Side-chain swaps in a minibinder for a nuclear transport factor 2 family protein

A tyrosine on one of the target's strands meets both a helix and the tail of the starting binder. The target is a bacterial nuclear transport factor 2 family protein, and the binder is a 79-residue minibinder.

Target sequence: MQDAIAELEERLRQAMLASDVAALDELIADDLVFTLPTGALANKQMDLDAHRSGSEKLTAVKFLERQVQIYDKVAIVTVKTELAGTYEGENLTGTYRYTRVWAQPQGRWQIVAGHVSRVL

Starting binder: QELSIDVEEFLREYGGFDFDESAAEQARRILRALAEIGASPEDIRAVWKRYVELYRAAGASEEDVREVREAFAQAFVFI

Predicted starting complex, target first:
Amino acid sequence: MQDAIAELEERLRQAMLASDVAALDELIADDLVFTLPTGALANKQMDLDAHRSGSEKLTAVKFLERQVQIYDKVAIVTVKTELAGTYEGENLTGTYRYTRVWAQPQGRWQIVAGHVSRVL
Amino acid sequence: QELSIDVEEFLREYGGFDFDESAAEQARRILRALAEIGASPEDIRAVWKRYVELYRAAGASEEDVREVREAFAQAFVFI
Repeated sequence: MQDAIAELEERLRQAMLASDVAALDELIADDLVFTLPTGALANKQMDLDAHRSGSEKLTAVKFLERQVQIYDKVAIVTVKTELAGTYEGENLTGTYRYTRVWAQPQGRWQIVAGHVSRVL
Repeated sequence: QELSIDVEEFLREYGGFDFDESAAEQARRILRALAEIGASPEDIRAVWKRYVELYRAAGASEEDVREVREAFAQAFVFI
């Protein structure tokens, strides 16, 4: 089960880097709640639109210190992430830490919640 | 998308410049104020673009403007 989550996290990493909206659509639950660094809430549509439009463009995604904790049919991932890229043409490059919650709302593993903070 | 805040009124209240603060600290102060009122991502983007215009017009250096822009962009890191 940890191996399955690690494979899904690698798929996510590749999808983020490639702006692969079809893969992201499969990996992200329709009812996603994602907390941005400011505390504002984003949803699945906002995430997909950022990639689809090119307003978020990542040139590097490097996972460090990934930990996976399994609680029955829920997995919690924490991962330090070095990102390079832009949002609406402005540099977002930096070091971040994600918490992602994977669950199976439709009988397959999907991200149902997450939060990202900047590592200063 | 329809904005839930009046950008000009918000910036009159919270967008004052303090050149004793770093540009990044000023951006974080604005972002904190937006978070406190529950601003949507659309509200944040609108404030961001307007604040940068005002900051540049107030005589901020290009380096300082870049720091503000980067601080706001780092607020839009998604999943």

All structures and outcomes here come from computation, and no affinity has been measured. Each candidate carries two swaps in the binder and is compared with the working design, the best so far.

1. In the binder's tail, V77 rests against target Y96 and V116, while F78 touches target L36, A42, M46, D47, A50 and that tyrosine, Y87. Would V77->K/F78->W be preferred over the starting design? No, the start is predicted to bind better. Neither new side chain can be placed reliably. A charge among nonpolar neighbours or an oversized ring could be responsible.

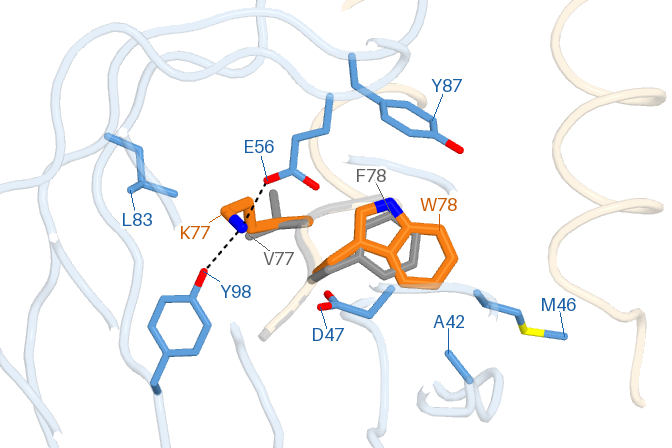
V77->K/F78->W is shown near target M46, D47, Y87 and Y98, with old side chains gray, new ones orange and target residues blue. Only one of the repeated predictions is pictured each time, with dashes for its possible hydrogen bonds; the text counts only contacts that most of the models share.

2. Next to F78, the binder's terminal I79 nestles among target I28, L32, F34, D47 and I111. With F78->I/I79->F, does the binder become less sticky? No, it is predicted to be about equally sticky, and the start stays. I78 keeps the backbone hydrogen bond to target Y98 but loses target A50 and Y87, while F79 extends to target L12, M16, Y98 and R100. Both sites may accept several hydrophobic shapes, or a gain may offset a loss.

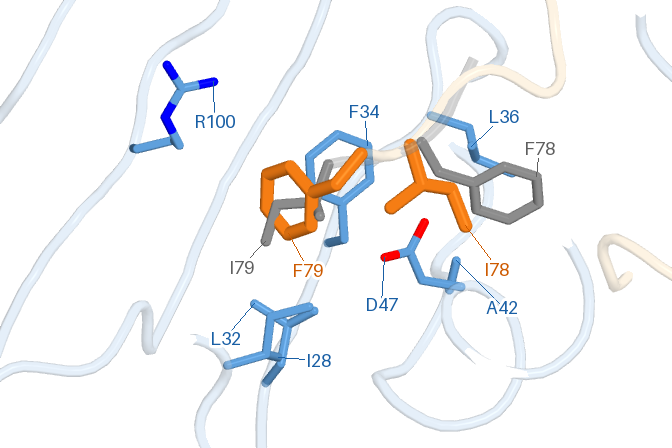
F78->I/I79->F is shown with target I28, L32, F34, L36 and D47.

3. R28 on binder helix 2 lies near the likewise positive target R118. Q74 on helix 4 touches target L92 and hydrogen-bonds to target R118 and the T93 backbone. Does R28->E/Q74->R sacrifice binding strength? No, predicted strength improves, and this becomes the working design. E28 forms a salt bridge with target R118, while R74 lies along target L92 and R118 and hydrogen-bonds to target Y96. Turning repulsion into attraction is a likely contributor, though neither swap is tested alone.

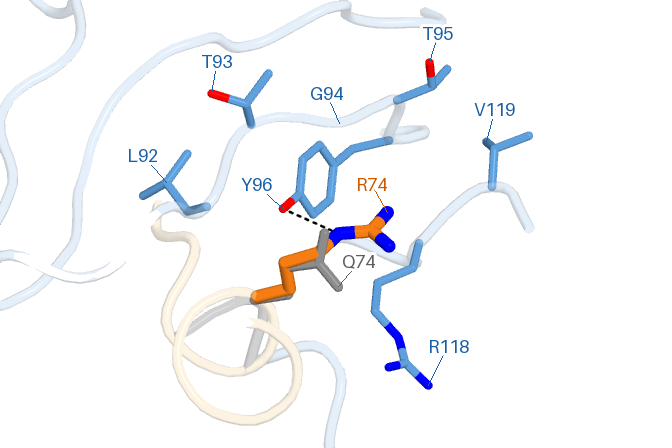
Q74->R is shown with target L92, T93, Y96 and R118.

4. E42 on binder helix 3 grazes target M46, and R69 on helix 4 forms a salt bridge with target E90. Is E42->M/R69->E bad news for binding? No, good news: predicted binding rises, and both swaps are kept. M42 finds no lasting partner, E69 sits beside the negative target E90, and binder K49 loses its salt bridge to target E88, which binder W48 now touches. These contacts do not explain the gain.

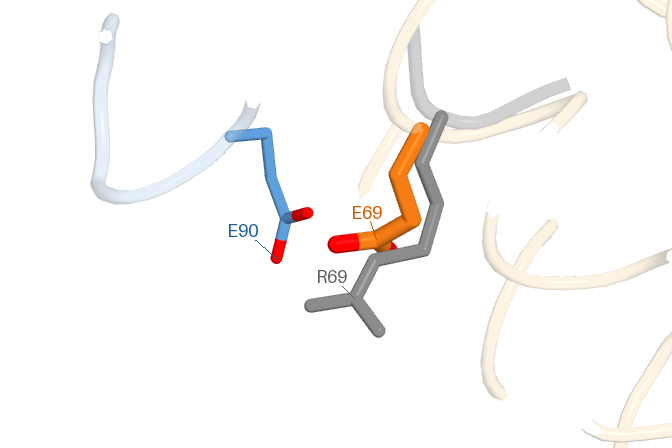
R69->E is shown beside target E90.

5. I44 on binder helix 3 leans on target T38, and E70 on helix 4 on target N91. Is I44->Y/E70->S affinity-enhancing, affinity-reducing or affinity-neutral? It is strongly affinity-reducing in the prediction, and is dropped. Y44 still meets target T38, S70 hydrogen-bonds to the target N91 backbone, and binder R74 loses its hydrogen bond to target Y96. The bulky ring or the shorter serine may shift how the helices sit.

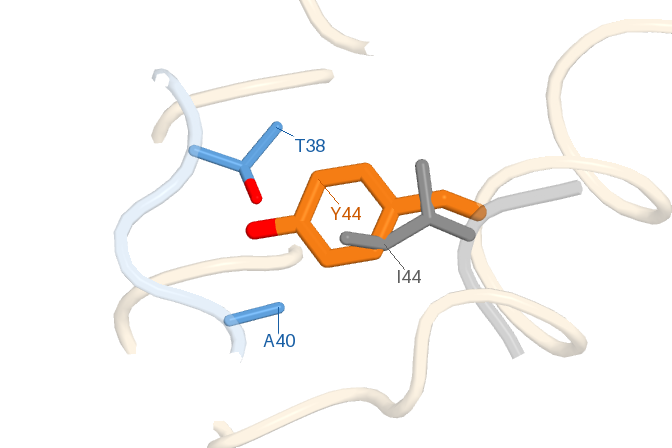
I44->Y is shown with target T38 and A40.

6. P41 on binder helix 3 touches target L36 and A40, and binder E69 remains beside target E90. Would P41->I/E69->Q be preferred for engaging the target? Yes, it is predicted to bind better and becomes the working design. I41 contacts target L36 and A42, and Q69 hydrogen-bonds to target E90. A branched hydrophobic side chain plausibly suits that nonpolar patch, and a neutral amide removes a charge conflict. Either could supply the gain.

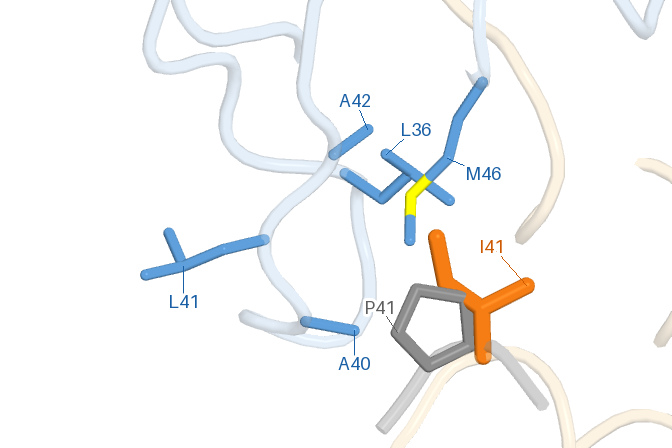
P41->I is shown with target L36, A40, A42 and M46.

7. Binder Q69 and E70 now hydrogen-bond to target E90 and N91, respectively. With Q69->R/E70->Q, does the binder become less sticky? Yes, it is predicted to be far less sticky, so neither swap is kept. R69 regains its salt bridge with target E90, and Q70 touches target N91 without the hydrogen bond. That lost bond may matter, and the salt bridge is evidently not enough to carry the pair.

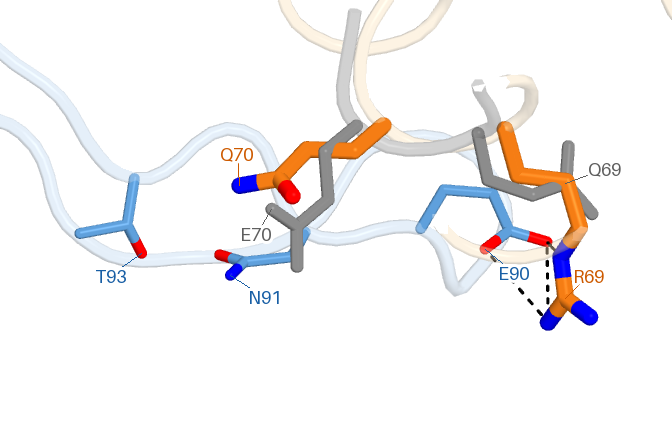
Q69->R/E70->Q is shown with target E90, N91 and T93.

8. Binder R74 spans target L92 and R118, hydrogen-bonding to target Y96 and the T95 backbone. F76 in the tail rests on target Y87. Does R74->S/F76->Y sacrifice binding strength? Yes, much predicted strength is lost, and the working design stands. Y76 still meets target Y87 and S74 hydrogen-bonds to target R118, but the arginine's other contacts vanish, as does binder E28's salt bridge. Serine is probably too short, though the new hydroxyl on Y76 may also cost something.

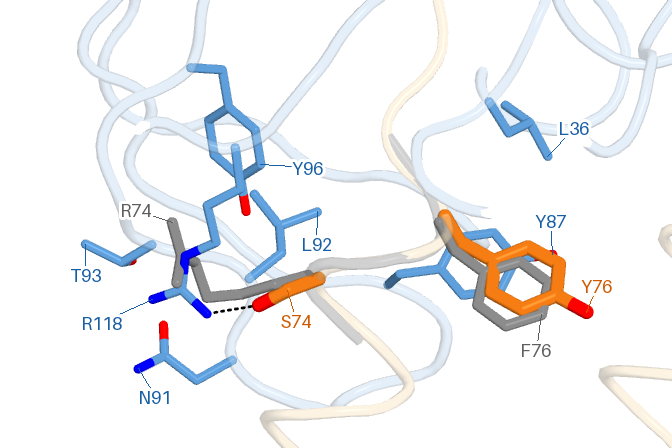
R74->S/F76->Y is shown with target Y87, L92, Y96 and R118.

9. Beside binder R74, with its bonds to target T95 and Y96, binder A75 just brushes target L36, P37 and T38. Is R74->L/A75->V bad news for binding? Yes, modelled binding suffers badly, and the pair is discarded. V75 contacts target T38, while L74 keeps target L92 and R118 but loses the hydrogen bonds. Binder E28's salt bridge disappears again. Position 74 may need a polar tip as well as length, or valine may crowd the target loop.

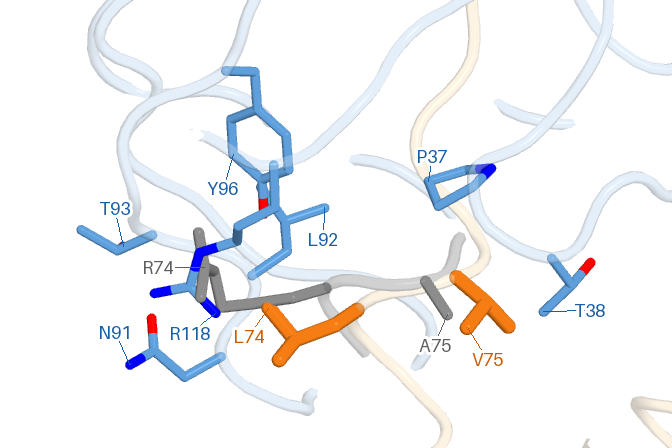
R74->L/A75->V is shown with target T38, L92, Y96 and R118.

10. Binder A75 skims the target around P37, and binder F76 lies against target Y87. Does A75->E/F76->E enhance affinity, reduce it or leave it alone? It greatly reduces predicted affinity and is not kept. The glutamates touch target T38 and Y87, respectively, while binder F78 leaves target Y87 and binder R74 loses its bond to target Y96. Carboxylates probably pay to shed water on this largely uncharged surface.

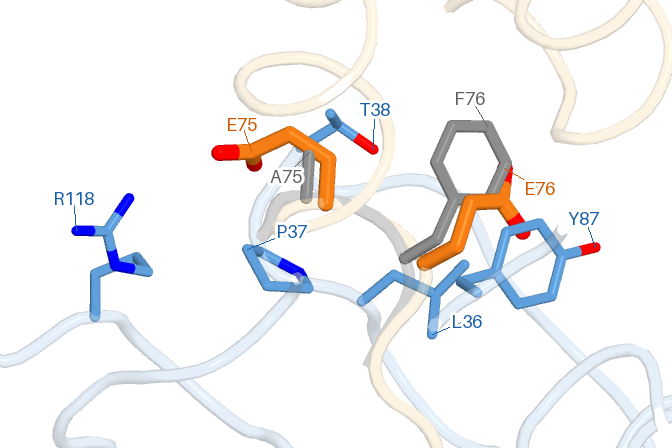
A75->E/F76->E is shown with target L36, P37, T38 and Y87.

11. R45 on binder helix 3 hydrogen-bonds to target Y87, as binder R74 does to target T95 and Y96. Would R45->K/R74->Q be preferred over the working design? No, neither is predicted to bind better, so nothing changes. K45 forms a salt bridge with target E88. Q74 touches target L92, Y96 and R118 and bonds to the target T93 backbone. Each position seems to trade one polar contact for another.

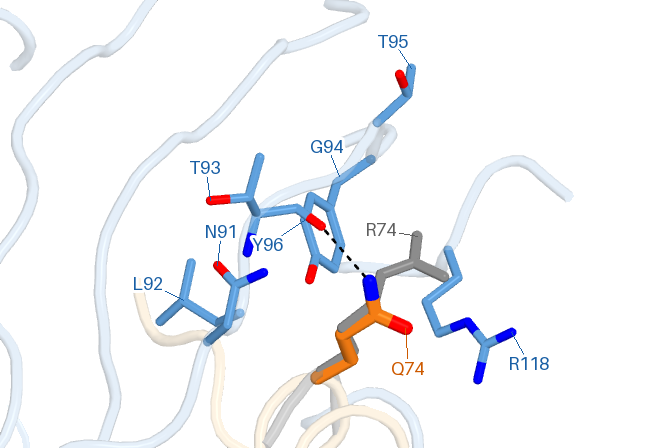
R74->Q is shown with target L92, T93, Y96 and R118.

12. Binder F76 and F78 both touch target Y87, and F78 also reaches target L36, A42, D47, A50 and E56. With F76->M/F78->M, does the binder become less sticky? No, computed stickiness is about equal, and the working design stays. M76 meets target L36 and Y87. M78 meets target L36 and D47, with its backbone bonded to target E56 and Y98. Flexible, nonpolar methionine appears able to stand in for the rings.

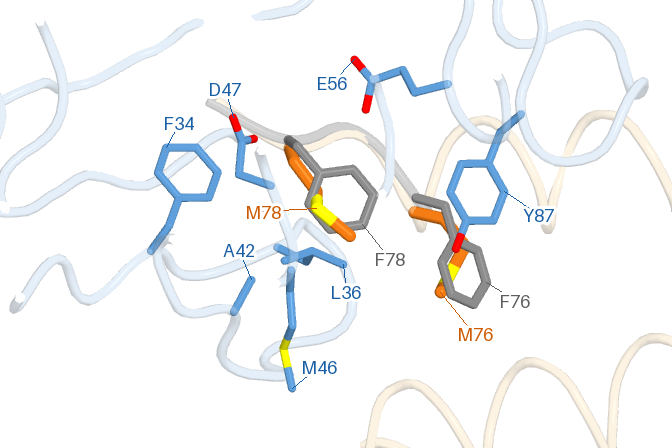
F76->M/F78->M is shown with target L36, D47, E56 and Y87.

13. L31 on binder helix 2 scarcely reaches target T38, while binder I79 occupies the pocket lined by target I28, L32, F34 and I111. Does L31->F/I79->Y sacrifice binding strength? Yes, predicted strength falls steeply, and the candidate is set aside. F31 contacts target T38, and Y79 reaches the same residues as F79 in candidate 2. Binder E28 loses its salt bridge, I44 its contact with target T38, and R74 its bond to target Y96. Burying a hydroxyl may be costly, or F31 may displace its neighbours.

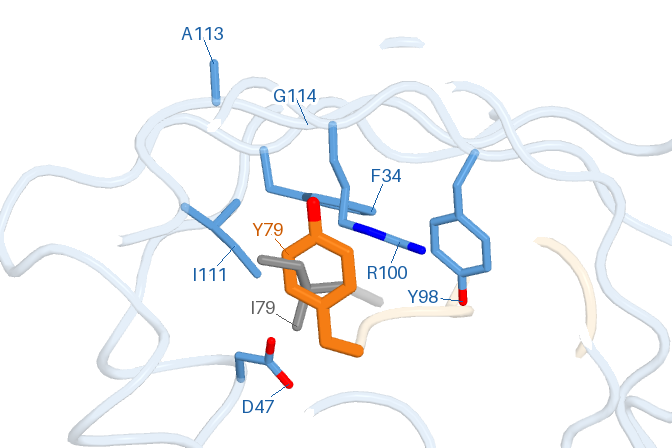
I79->Y is shown with target F34, D47, Y98, R100 and I111.

14. D20, in a binder loop, has no regular target partner, while W48 on helix 3 covers target Y87 and E90. Is D20->N/W48->R bad news for binding? Yes, predicted binding drops sharply, and the working design holds. N20 remains unengaged, and R48 exchanges the tryptophan's contacts for a salt bridge with target E88. Losing the broad ring is the likelier cause, although that swap is not isolated.

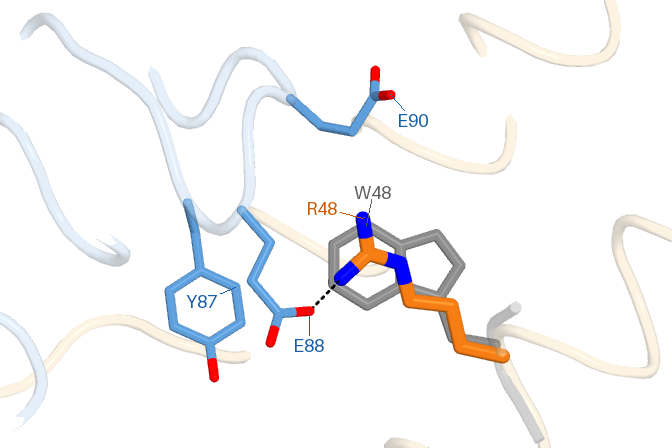
W48->R is shown with target Y87, E88 and E90.

15. K49 on binder helix 3 now only grazes target E88, and A73 on helix 4 tucks against target E90 and L92. Is K49->L/A73->S affinity-enhancing, affinity-reducing or affinity-neutral? It is predicted to be affinity-reducing and is not adopted. L49 makes no consistent contact, while S73 keeps target E90 and bonds to the target N91 backbone but loses target L92. A small nonpolar contact may be worth more here than an added hydrogen bond.

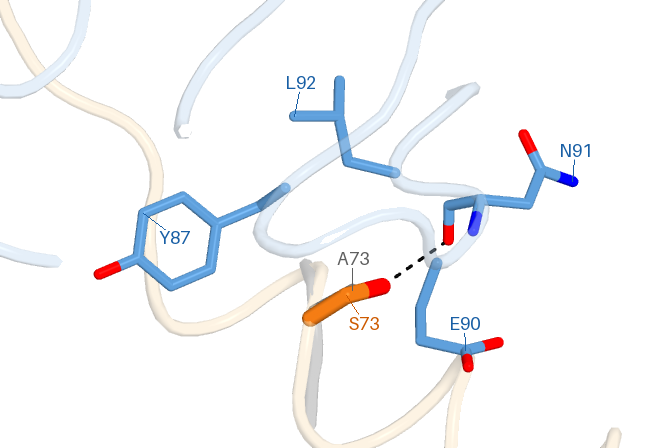
A73->S is shown with target E90, N91 and L92.

16. Binder R74 bonds to target T95 and Y96, and binder F78 lies among target residues including L36, D47 and Y87. Would R74->Q/F78->M be preferred for engaging the target? No, predicted binding is about level, and the working design remains. Q74 hydrogen-bonds to target R118 and the T93 backbone, while M78 touches target L36 and D47 and keeps the backbone bond to target Y98. As in candidates 11 and 12, both seem adequate substitutes.

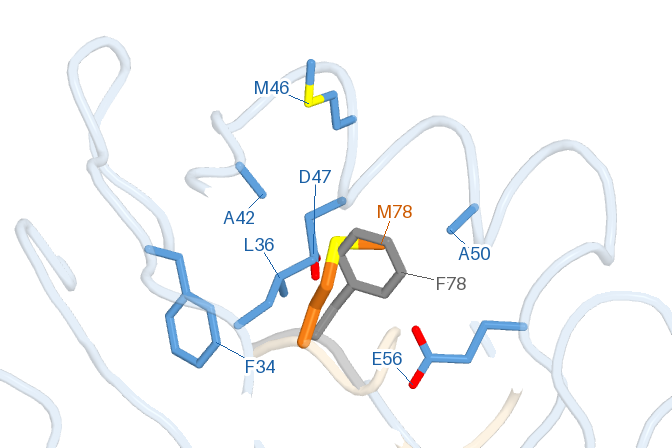
F78->M is shown with target L36, A42, D47, A50 and E56.

The best design overall is candidate 6, which carries R28->E/P41->I/E42->M/R69->Q/Q74->R relative to the start and is predicted to bind far better than it.

Final binder: QELSIDVEEFLREYGGFDFDESAAEQAERILRALAEIGASIMDIRAVWKRYVELYRAAGASEEDVREVQEAFARAFVFI

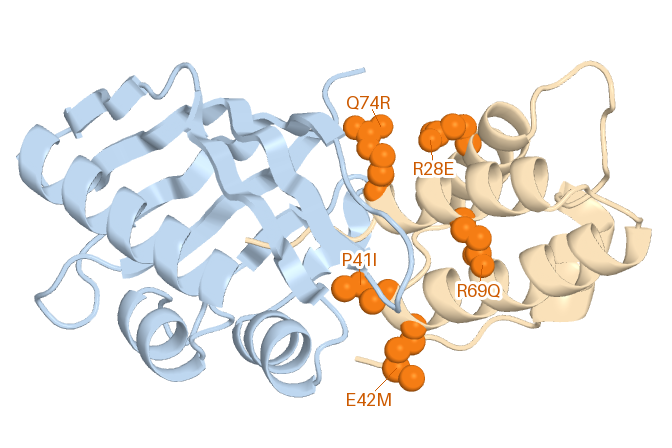
The final complex is shown with the target pale blue, the binder pale orange and side chains that differ from the start as orange spheres.

The predictions favor a binder with a hydrophobic tail at positions 76 to 79, its backbone hydrogen-bonded to target D47 and Y98. Phenylalanine or methionine serves at 76 and 78, valine at 77, and isoleucine at 79, where phenylalanine also passes alongside I78. On helix 3, they favor I41 against target L36 and A42, and W48 over target Y87. On helix 4, they favor neutral Q69, E70 and small A73 along the target's E90 to L92 loop. Near target R118, they favor an acid at binder position 28 and a long polar side chain, arginine or glutamine, at 74.

Because the swaps come in pairs, the warnings are tentative. The predictions disfavor candidates with charges at binder positions 75 to 77, tryptophan at 78, tyrosine at 44 or 79, serine or leucine at 74, or a replacement for W48, E70 or A73. A new salt bridge to target E88 or E90 is no assurance of better predicted binding.